Biochemist: The target is a lamin tail domain-containing protein from the Terrabacteria group: MEHRMANVEITQIYNNPSGRDSLDKEYIVIKNTTRDQKISMKGWIVSDMTPTGKDTHLFYFPEVVNSGFWTLDPGEVIFLMTGSGTNKFLAGTQEYPPQFHFYMQRAAFVWNNPGDTAYLRLPNGEFVHWMKVP

The starting binder is a nanobody, numbered sequentially along its chain: QVQLQESGGGSVQAGGSLRLSCVASGSIISLYEMDWYRQAPGKQRELVAGILSTGRALYGDFVKGRFTISRDNAKNTVYLQMDSLKPEDTAVYYCAANKIEDEPILKRYWGHGTQVTVSS

Predicted complex (target, then binder):
């Protein structure tokens, strides 16, 4: 059974392979891969899961960004940065598609253990998509 | 900077076929998510098809199996095979390349477009 046809997918993990220069260079990318569905991600969960099934570093998507309710619209992307910052929506231009920045507010790297898996889940805990940490 | 050049547009009668090509220079396309967009007069530019760096293809609903996106990394080229063309497919077709730059920001590069005209 193939589970790859999810409406929202993790498309990249950037785990700073050149060294540990900066926590703000570690992130994952999440994309709405539908053509026509606006998706509310309030309470959706990202976690780092070890090979033995231990679920760590939980992040919950907020209800609001920039004082407003938000959806991930078709083709839009989220950068979920490990470090600190203010969640924001960058409105699109011809050179920059619309995109979100969210922050896990961690003081240490999350995606630095090969063999761990990044998981995306619904608020009720059901798995949506995953990507193995490279 | 990646530069994109489309070709293969032209005029065909309804039911006909065209194959669009988008040749990239200045960078290699395997680093990019590649898209085709189209824009008819008086309308907004709309996504036709996309192909992820992994090779997975996505299509707009209006395509209904008539178009196929593909890439040839050795030729640094992405294609759009367009079959069973209809007059409503008349538009300028644009190639786009999307890449995450050194900053955590997605950037998009556009080609110049190629005209497709489908007559009834």
């Amino acid at each position: 059974m193939e589970h790859r046809m999810a409406n929202v997918e993790i498309t990249q993990i950037y785990n700073n392979p050149s060294g540990r220069d900066s926590l703000d260079k570690e992130y994952i990318v999440i994309k709405n891969t539908t053509r026509d569905q606006k998706i509310s991600m309030k309470g959706w969960i990202v976690s780092d899961m070890t090979p033995t099934g231990k679920d760590t570093h939980l992040f919950y998507f907020p209800e609001v960004v920039n004082s407003g309710f938000w959806t991930l619209d078709p083709g839009e992307v989220i950068f979920l940065m490990t470090g600190s910052g203010t969640n924001k929506f960058l409105a699109g231009t011809q050179e920059y598609p619309p995109q979100f920045h969210f922050y896990m507010q961690r003081a240490a790297f999350v995606w630095n253990n090969p063999g761990d898996t990044a998981y995306l889940r619904l608020p009720n805990g059901e798995f949506v998509h995953w990507m193995k940490v490279p | 900077q990646v530069q994109l050049q489309e070709s293969g547009g032209g005029s065909v009668q309804a039911g006909g076929s065209l194959r669009l090509s988008c040749v990239a220079s200045g960078s290699i396309i395997s680093l990019y998510e590649m898209d085709w967009y189209r824009q008819a007069p008086g309308k907004q530019r709309e996504l036709v098809a996309g192909i992820l760096s992994t090779g997975r293809a996505l299509y707009g609903d209006f395509v209904k199996g008539r178009f196929t996106i593909s890439r040839d990394n050795a030729k640094n080229t992405v294609y759009l095979q367009m079959d069973s063309l209809k007059p409503e497919d008349t538009a300028v077709y644009y190639c786009a390349a999307n890449k995450i730059e050194d900053e955590p920001i997605l950037k998009r590069y556009w080609g110049h477009g190629t005209q497709v005209t489908v007559s009834s």

How does it sit?

Structural biologist: All structures and binding outcomes here are computed, not measured. The binder's CDR3 lies across a hydrophobic patch formed by the target's Y27, V77, F79 and M81, and alongside its Q94–P97 loop. Binder E33 and R56 form salt bridges with target K31 and E9, respectively. Each variant is compared with the parent sequence, the best design so far.

Biochemist: Is the E33->V variant predicted to bind less or more avidly than the parent sequence?

Structural biologist: Much less avidly, with no reliable pose. Valine cannot pair with target K31, so that salt bridge probably helps anchor the binder.

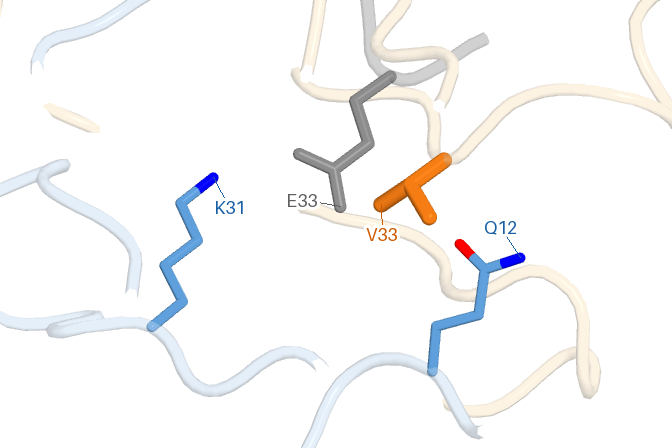
E33->V beside target Q12 and K31, with the old side chain gray, the new one orange and target residues blue. In every panel, a dashed line is a polar contact in that particular model; the text goes by what most predictions agree on, which may be fewer bonds.

Biochemist: What is the predicted verdict on Y59->F + D102->I + L106->D?

Structural biologist: Very unfavourable; the binder no longer docks convincingly. Its Y59 and D102 only graze the target, but L106 nestles against target V77, F79 and P97. A charge in that greasy site is the likeliest cause, though it isn't tested alone.

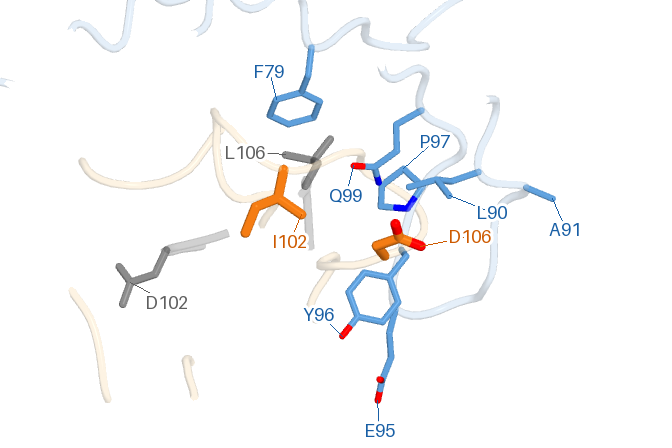
L106->D and D102->I, overlaid on the earlier pose, near target F79, Y96 and P97.

Biochemist: Is P104->L + K107->Y + R108->M modelled as a stronger binder or a weaker one?

Structural biologist: Far weaker, without a dependable pose. Binder P104 rests on target Y27, F79 and M81, K107 on Y96, and R108 on P97. Losing proline's rigid ring may loosen CDR3, but all these contacts are disturbed together.

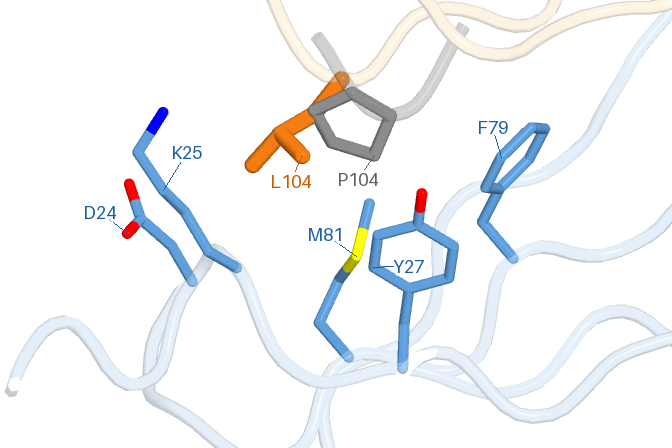
P104->L near target Y27, F79 and M81.

Biochemist: Which way does predicted affinity move with I100->N?

Structural biologist: Downward. This CDR3 asparagine still touches target F79 and adds hydrogen bonds to Q12 and Y27, while binder R56 gains one to the target's A6 backbone. Perhaps these don't repay the cost of stripping water from an amide beside an aromatic ring.

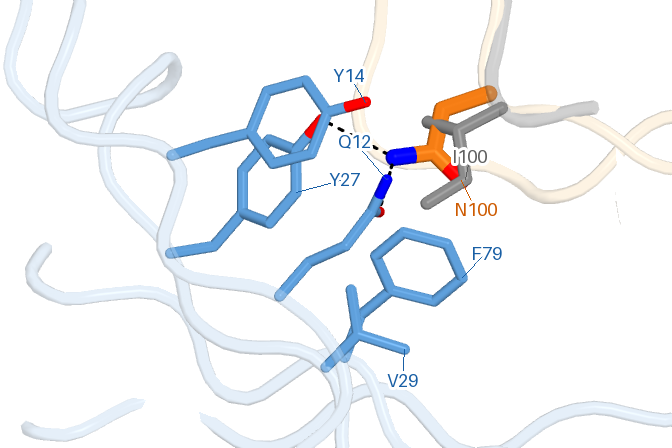
I100->N among target Q12, Y27 and F79.

Biochemist: Does L52->I + I105->V + K107->R make a better binder in the predictions?

Structural biologist: Yes, and it becomes the parent sequence. In CDR2, I52 packs against target K31, which leucine only brushed, and binder S53 gains a hydrogen bond to the target's T11 backbone. V105 and R107 keep their predecessors' contact with target Y96. A snugger CDR2 may help, but the credit can't be divided.

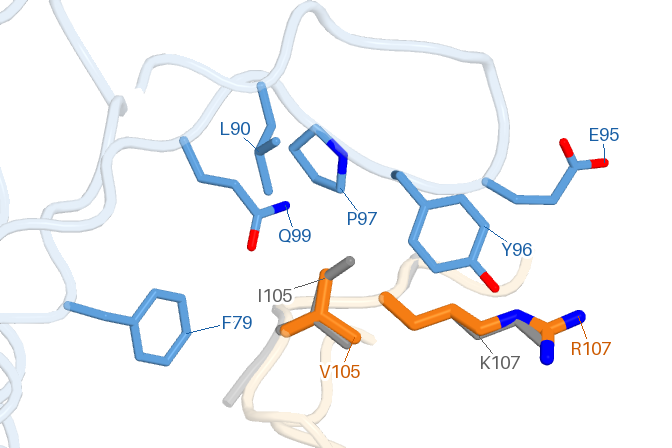
I105->V and K107->R around target Y96.

Biochemist: True or false: S53->T + L58->K + P104->H is expected to cost binding.

Structural biologist: True, a great deal, and no clear pose emerges. The substitutions hit S53's new hydrogen bond, L58's packing against target T33, and P104's seat on the hydrophobic patch. Both nonpolar residues turn polar, which may spoil their fit.

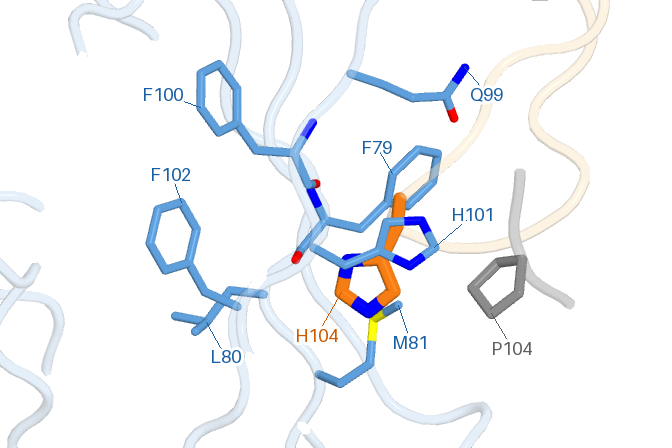
P104->H, overlaid on the earlier pose, near target F79, M81 and H101.

Biochemist: Should A57->I + L58->I + R108->T bind less or more avidly?

Structural biologist: More avidly, by prediction, so it is the new parent sequence. Binder I57 makes no lasting contact, and I58 still meets target T33. T108 gives up packing on target P97 but keeps the backbone-to-backbone hydrogen bond with E95. Binder T54 now touches target T11, while I100 loses contact with Y27. The beta-branched side chains might steady the backbone; the contacts don't single out a cause.

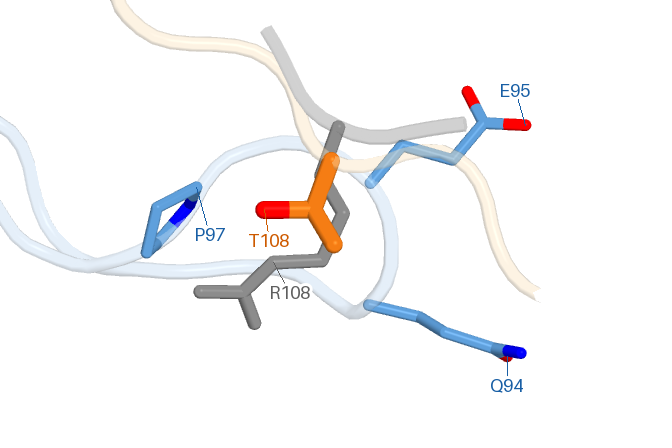
R108->T beside target Q94, E95 and P97.

Biochemist: What verdict do the predictions give I52->H + V105->L + L106->Y?

Structural biologist: Strongly unfavourable, with no trustworthy docking. The original residues pack against target K31, Y96 and the V77/F79 surface, respectively. Larger replacements, partly polar, may crowd those sites.

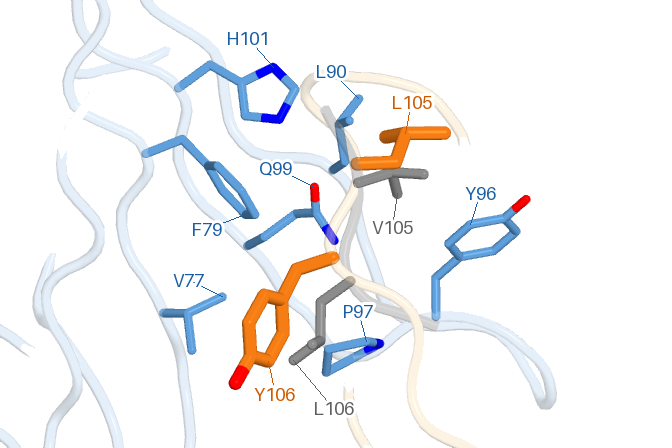
L106->Y and V105->L near target V77, F79 and Y96.

Biochemist: Is R56->K predicted to be stronger or weaker than the parent sequence?

Structural biologist: Weaker. Lysine keeps the salt bridge to target E9 and the hydrogen bond to T33, but its packing moves from M5 to E9. Binder W110 gains contact with target Q94. Charge alone seems insufficient; arginine's reach and flat guanidinium probably matter.

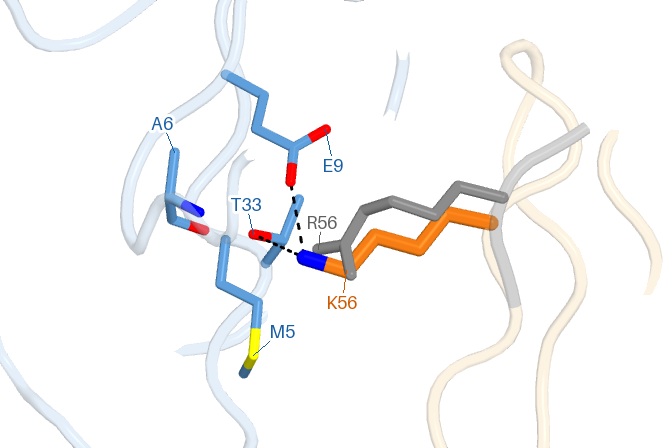
R56->K among target M5, E9 and T33.

Biochemist: Where does computed affinity go with V105->K + R107->G + T108->I?

Structural biologist: Sharply downward, leaving the pose uncertain. Binder V105 and R107 both lean on target Y96. Making one charged and removing the other's side chain plausibly undoes that grip, while I108's part is unclear.

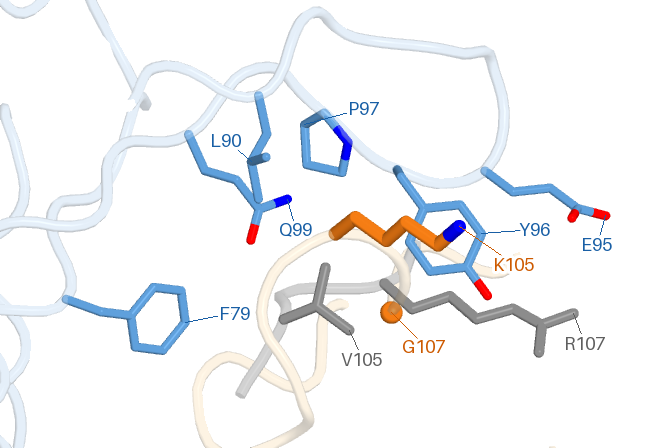
V105->K and R107->G, overlaid on the earlier pose, around target Y96.

Biochemist: Is P104->K + L106->T + T108->I expected to make a better binder?

Structural biologist: No, a much worse one that finds no settled pose. Binder P104 and L106 both cover target F79, and a charged lysine and a small polar threonine are probably poor substitutes. The accompanying change at 108 can't be judged separately.

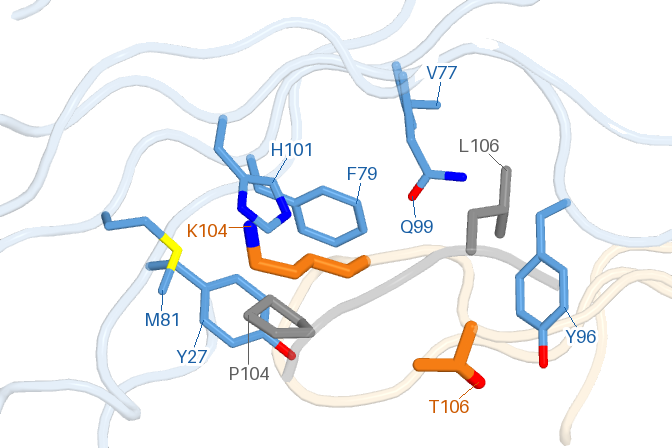
P104->K and L106->T, overlaid on the earlier pose, near target Y27, F79 and M81.

Biochemist: True or false: N98->L would lose predicted binding.

Structural biologist: False; it gains, and this is now the parent sequence. Neither residue at this CDR3 position holds a contact with the target. However, Y32 in the binder's CDR1 now hydrogen-bonds to target T11 and packs against T11 and V29, while S53 loses its hydrogen bond. Leucine may act indirectly by repositioning the loops.

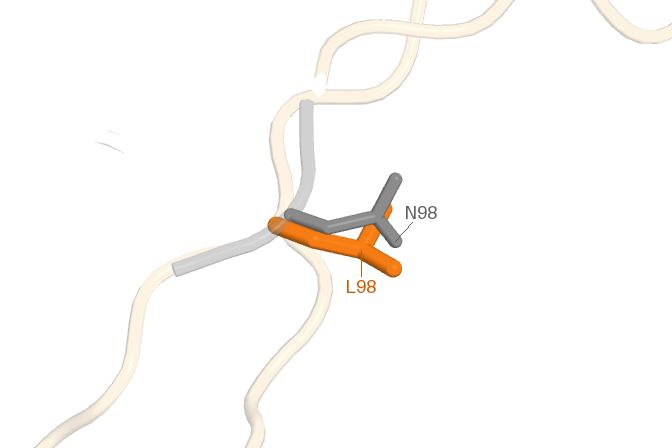
N98->L, with no target residue close enough to draw.

Biochemist: Is I52->L + R56->K + L106->K computed to bind less or more avidly?

Structural biologist: Far less avidly, with no credible pose. It alters I52's packing on target T11 and K31, repeats the unfavourable lysine at 56, and puts a charge where L106 meets target V77 and F79. Each could contribute.

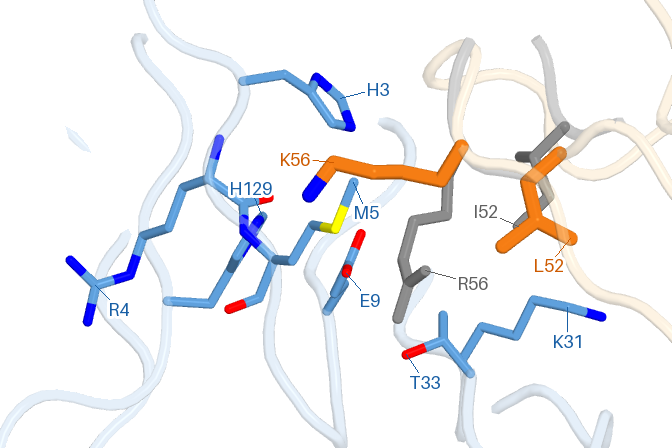
R56->K and I52->L, overlaid on the earlier pose, near target M5, E9 and K31.

Biochemist: What is the modelled verdict on R107->W?

Structural biologist: Very unfavourable. Tryptophan retains contact with target Y96 and adds E95, but binder Y32 loses its hold on target T11 and V29. Binder S53 and I100 regain their contacts with target T11 and Y27, evidently without compensating. The bulky ring may nudge the binder, and a positive charge near E95 is lost.

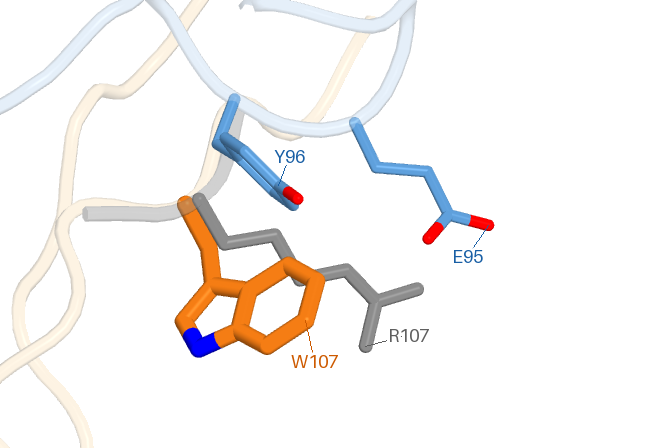
R107->W beside target E95 and Y96.

Biochemist: Stronger or weaker, in the predictions, for I52->L + I58->L + V105->I?

Structural biologist: Much weaker. Restoring these starting residues shifts the pose. Binder L52 disengages, L58 moves from target T33 to K31, and I105 stays on Y96. Binder Y59 picks up target K31, T33 and G75, but Y32 loses T11 and V29. Side-chain shape seems to matter even among similar hydrophobic residues.

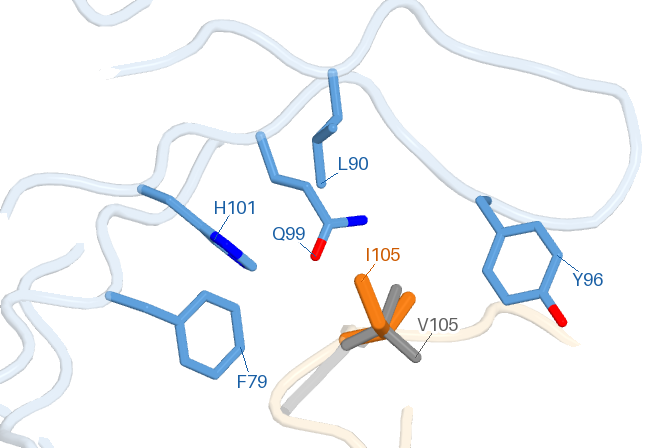
V105->I near target F79, L90 and Y96.

Biochemist: Which direction does predicted affinity take with R56->L + P104->R + R107->S?

Structural biologist: Steeply downward, and the docking is unreliable. Leucine cannot form the salt bridge to target E9, arginine brings charge to the hydrophobic patch, and serine offers little to target Y96. Any of these might be responsible.

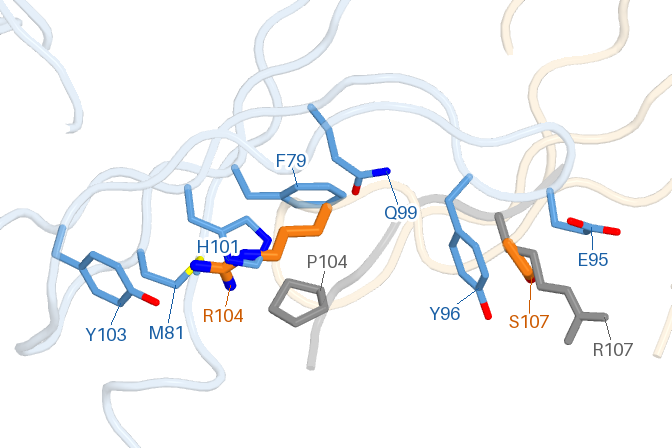
P104->R and R107->S, overlaid on the earlier pose, near target F79, M81 and Y96.

Biochemist: Does Y59->H improve predicted binding?

Structural biologist: No, it's about the same, and the parent sequence stays. Binder Y59 has a backbone hydrogen bond with target R35, which histidine only skims. That CDR2 contact appears to contribute little.

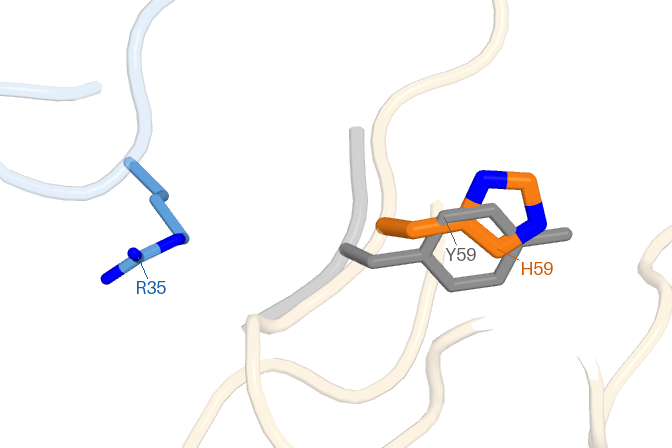
Y59->H beside target R35.

Biochemist: True or false: R56->K + L106->F + T108->I is predicted to cost binding.

Structural biologist: True. Binder F106 extends its packing to target V29 and Q99, and I108 packs along E95–P97. But K56 loses target M5 and the hydrogen bond to T33, Y32 loses target V77, and P104 loses its backbone hydrogen bond to target H101. Since R56->K is unfavourable alone, the other substitutions aren't necessarily harmful.

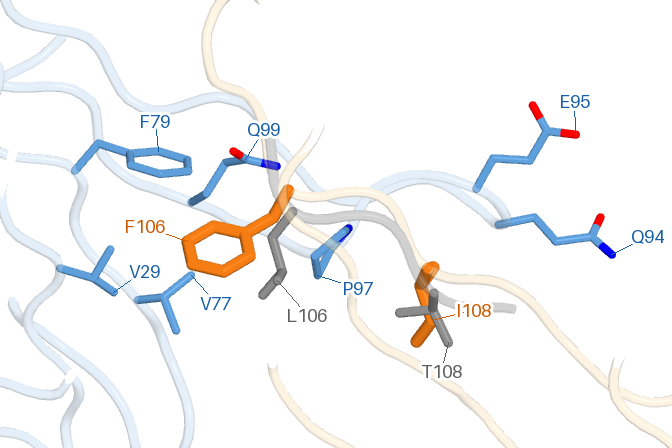
L106->F and T108->I near target V29, F79, E95 and P97.

Biochemist: Which design comes out best overall?

Structural biologist: The one carrying L52->I + A57->I + L58->I + N98->L + I105->V + K107->R + R108->T. It is predicted to bind far better than the start, with a confidently modelled interface: QVQLQESGGGSVQAGGSLRLSCVASGSIISLYEMDWYRQAPGKQRELVAGIISTGRIIYGDFVKGRFTISRDNAKNTVYLQMDSLKPEDTAVYYCAALKIEDEPVLRTYWGHGTQVTVSS

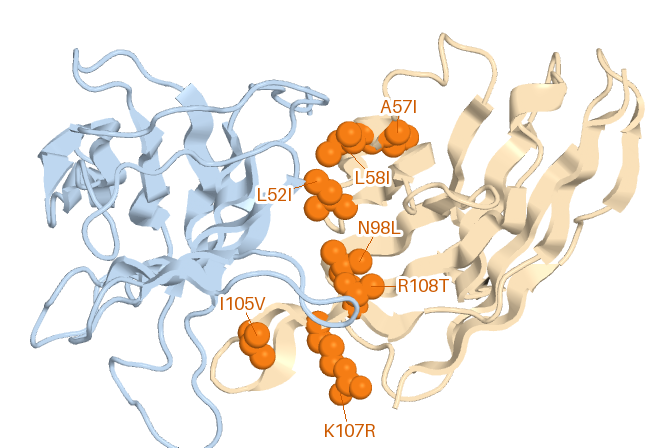
The final complex, with the target pale blue, the binder pale orange and side chains that differ from the start as orange spheres.

Biochemist: So what does this target want from a binder?

Structural biologist: The predictions favor nonpolar CDR3 residues over target F79 and its neighbours: I100, P104 and L106. Binder V105 and R107 lean on target Y96, and the backbone at 108 pairs with target E95. On the charged side, they favor glutamate at 33 for target K31 and arginine at 56 for target E9. They also favor isoleucines at 52 and 58, though only tested in combinations, and leucine at 98, which seems to help binder Y32 settle against target T11 and V29. Position 59 tolerates histidine.

Avoid valine at 33, lysine at 56, asparagine at 100 and tryptophan at 107. Be wary of replacing P104 or putting polar or charged residues at 106, although that evidence comes from combined substitutions. Extra contacts at one position are no guarantee of better predicted binding, so check what the rest of the interface gives up.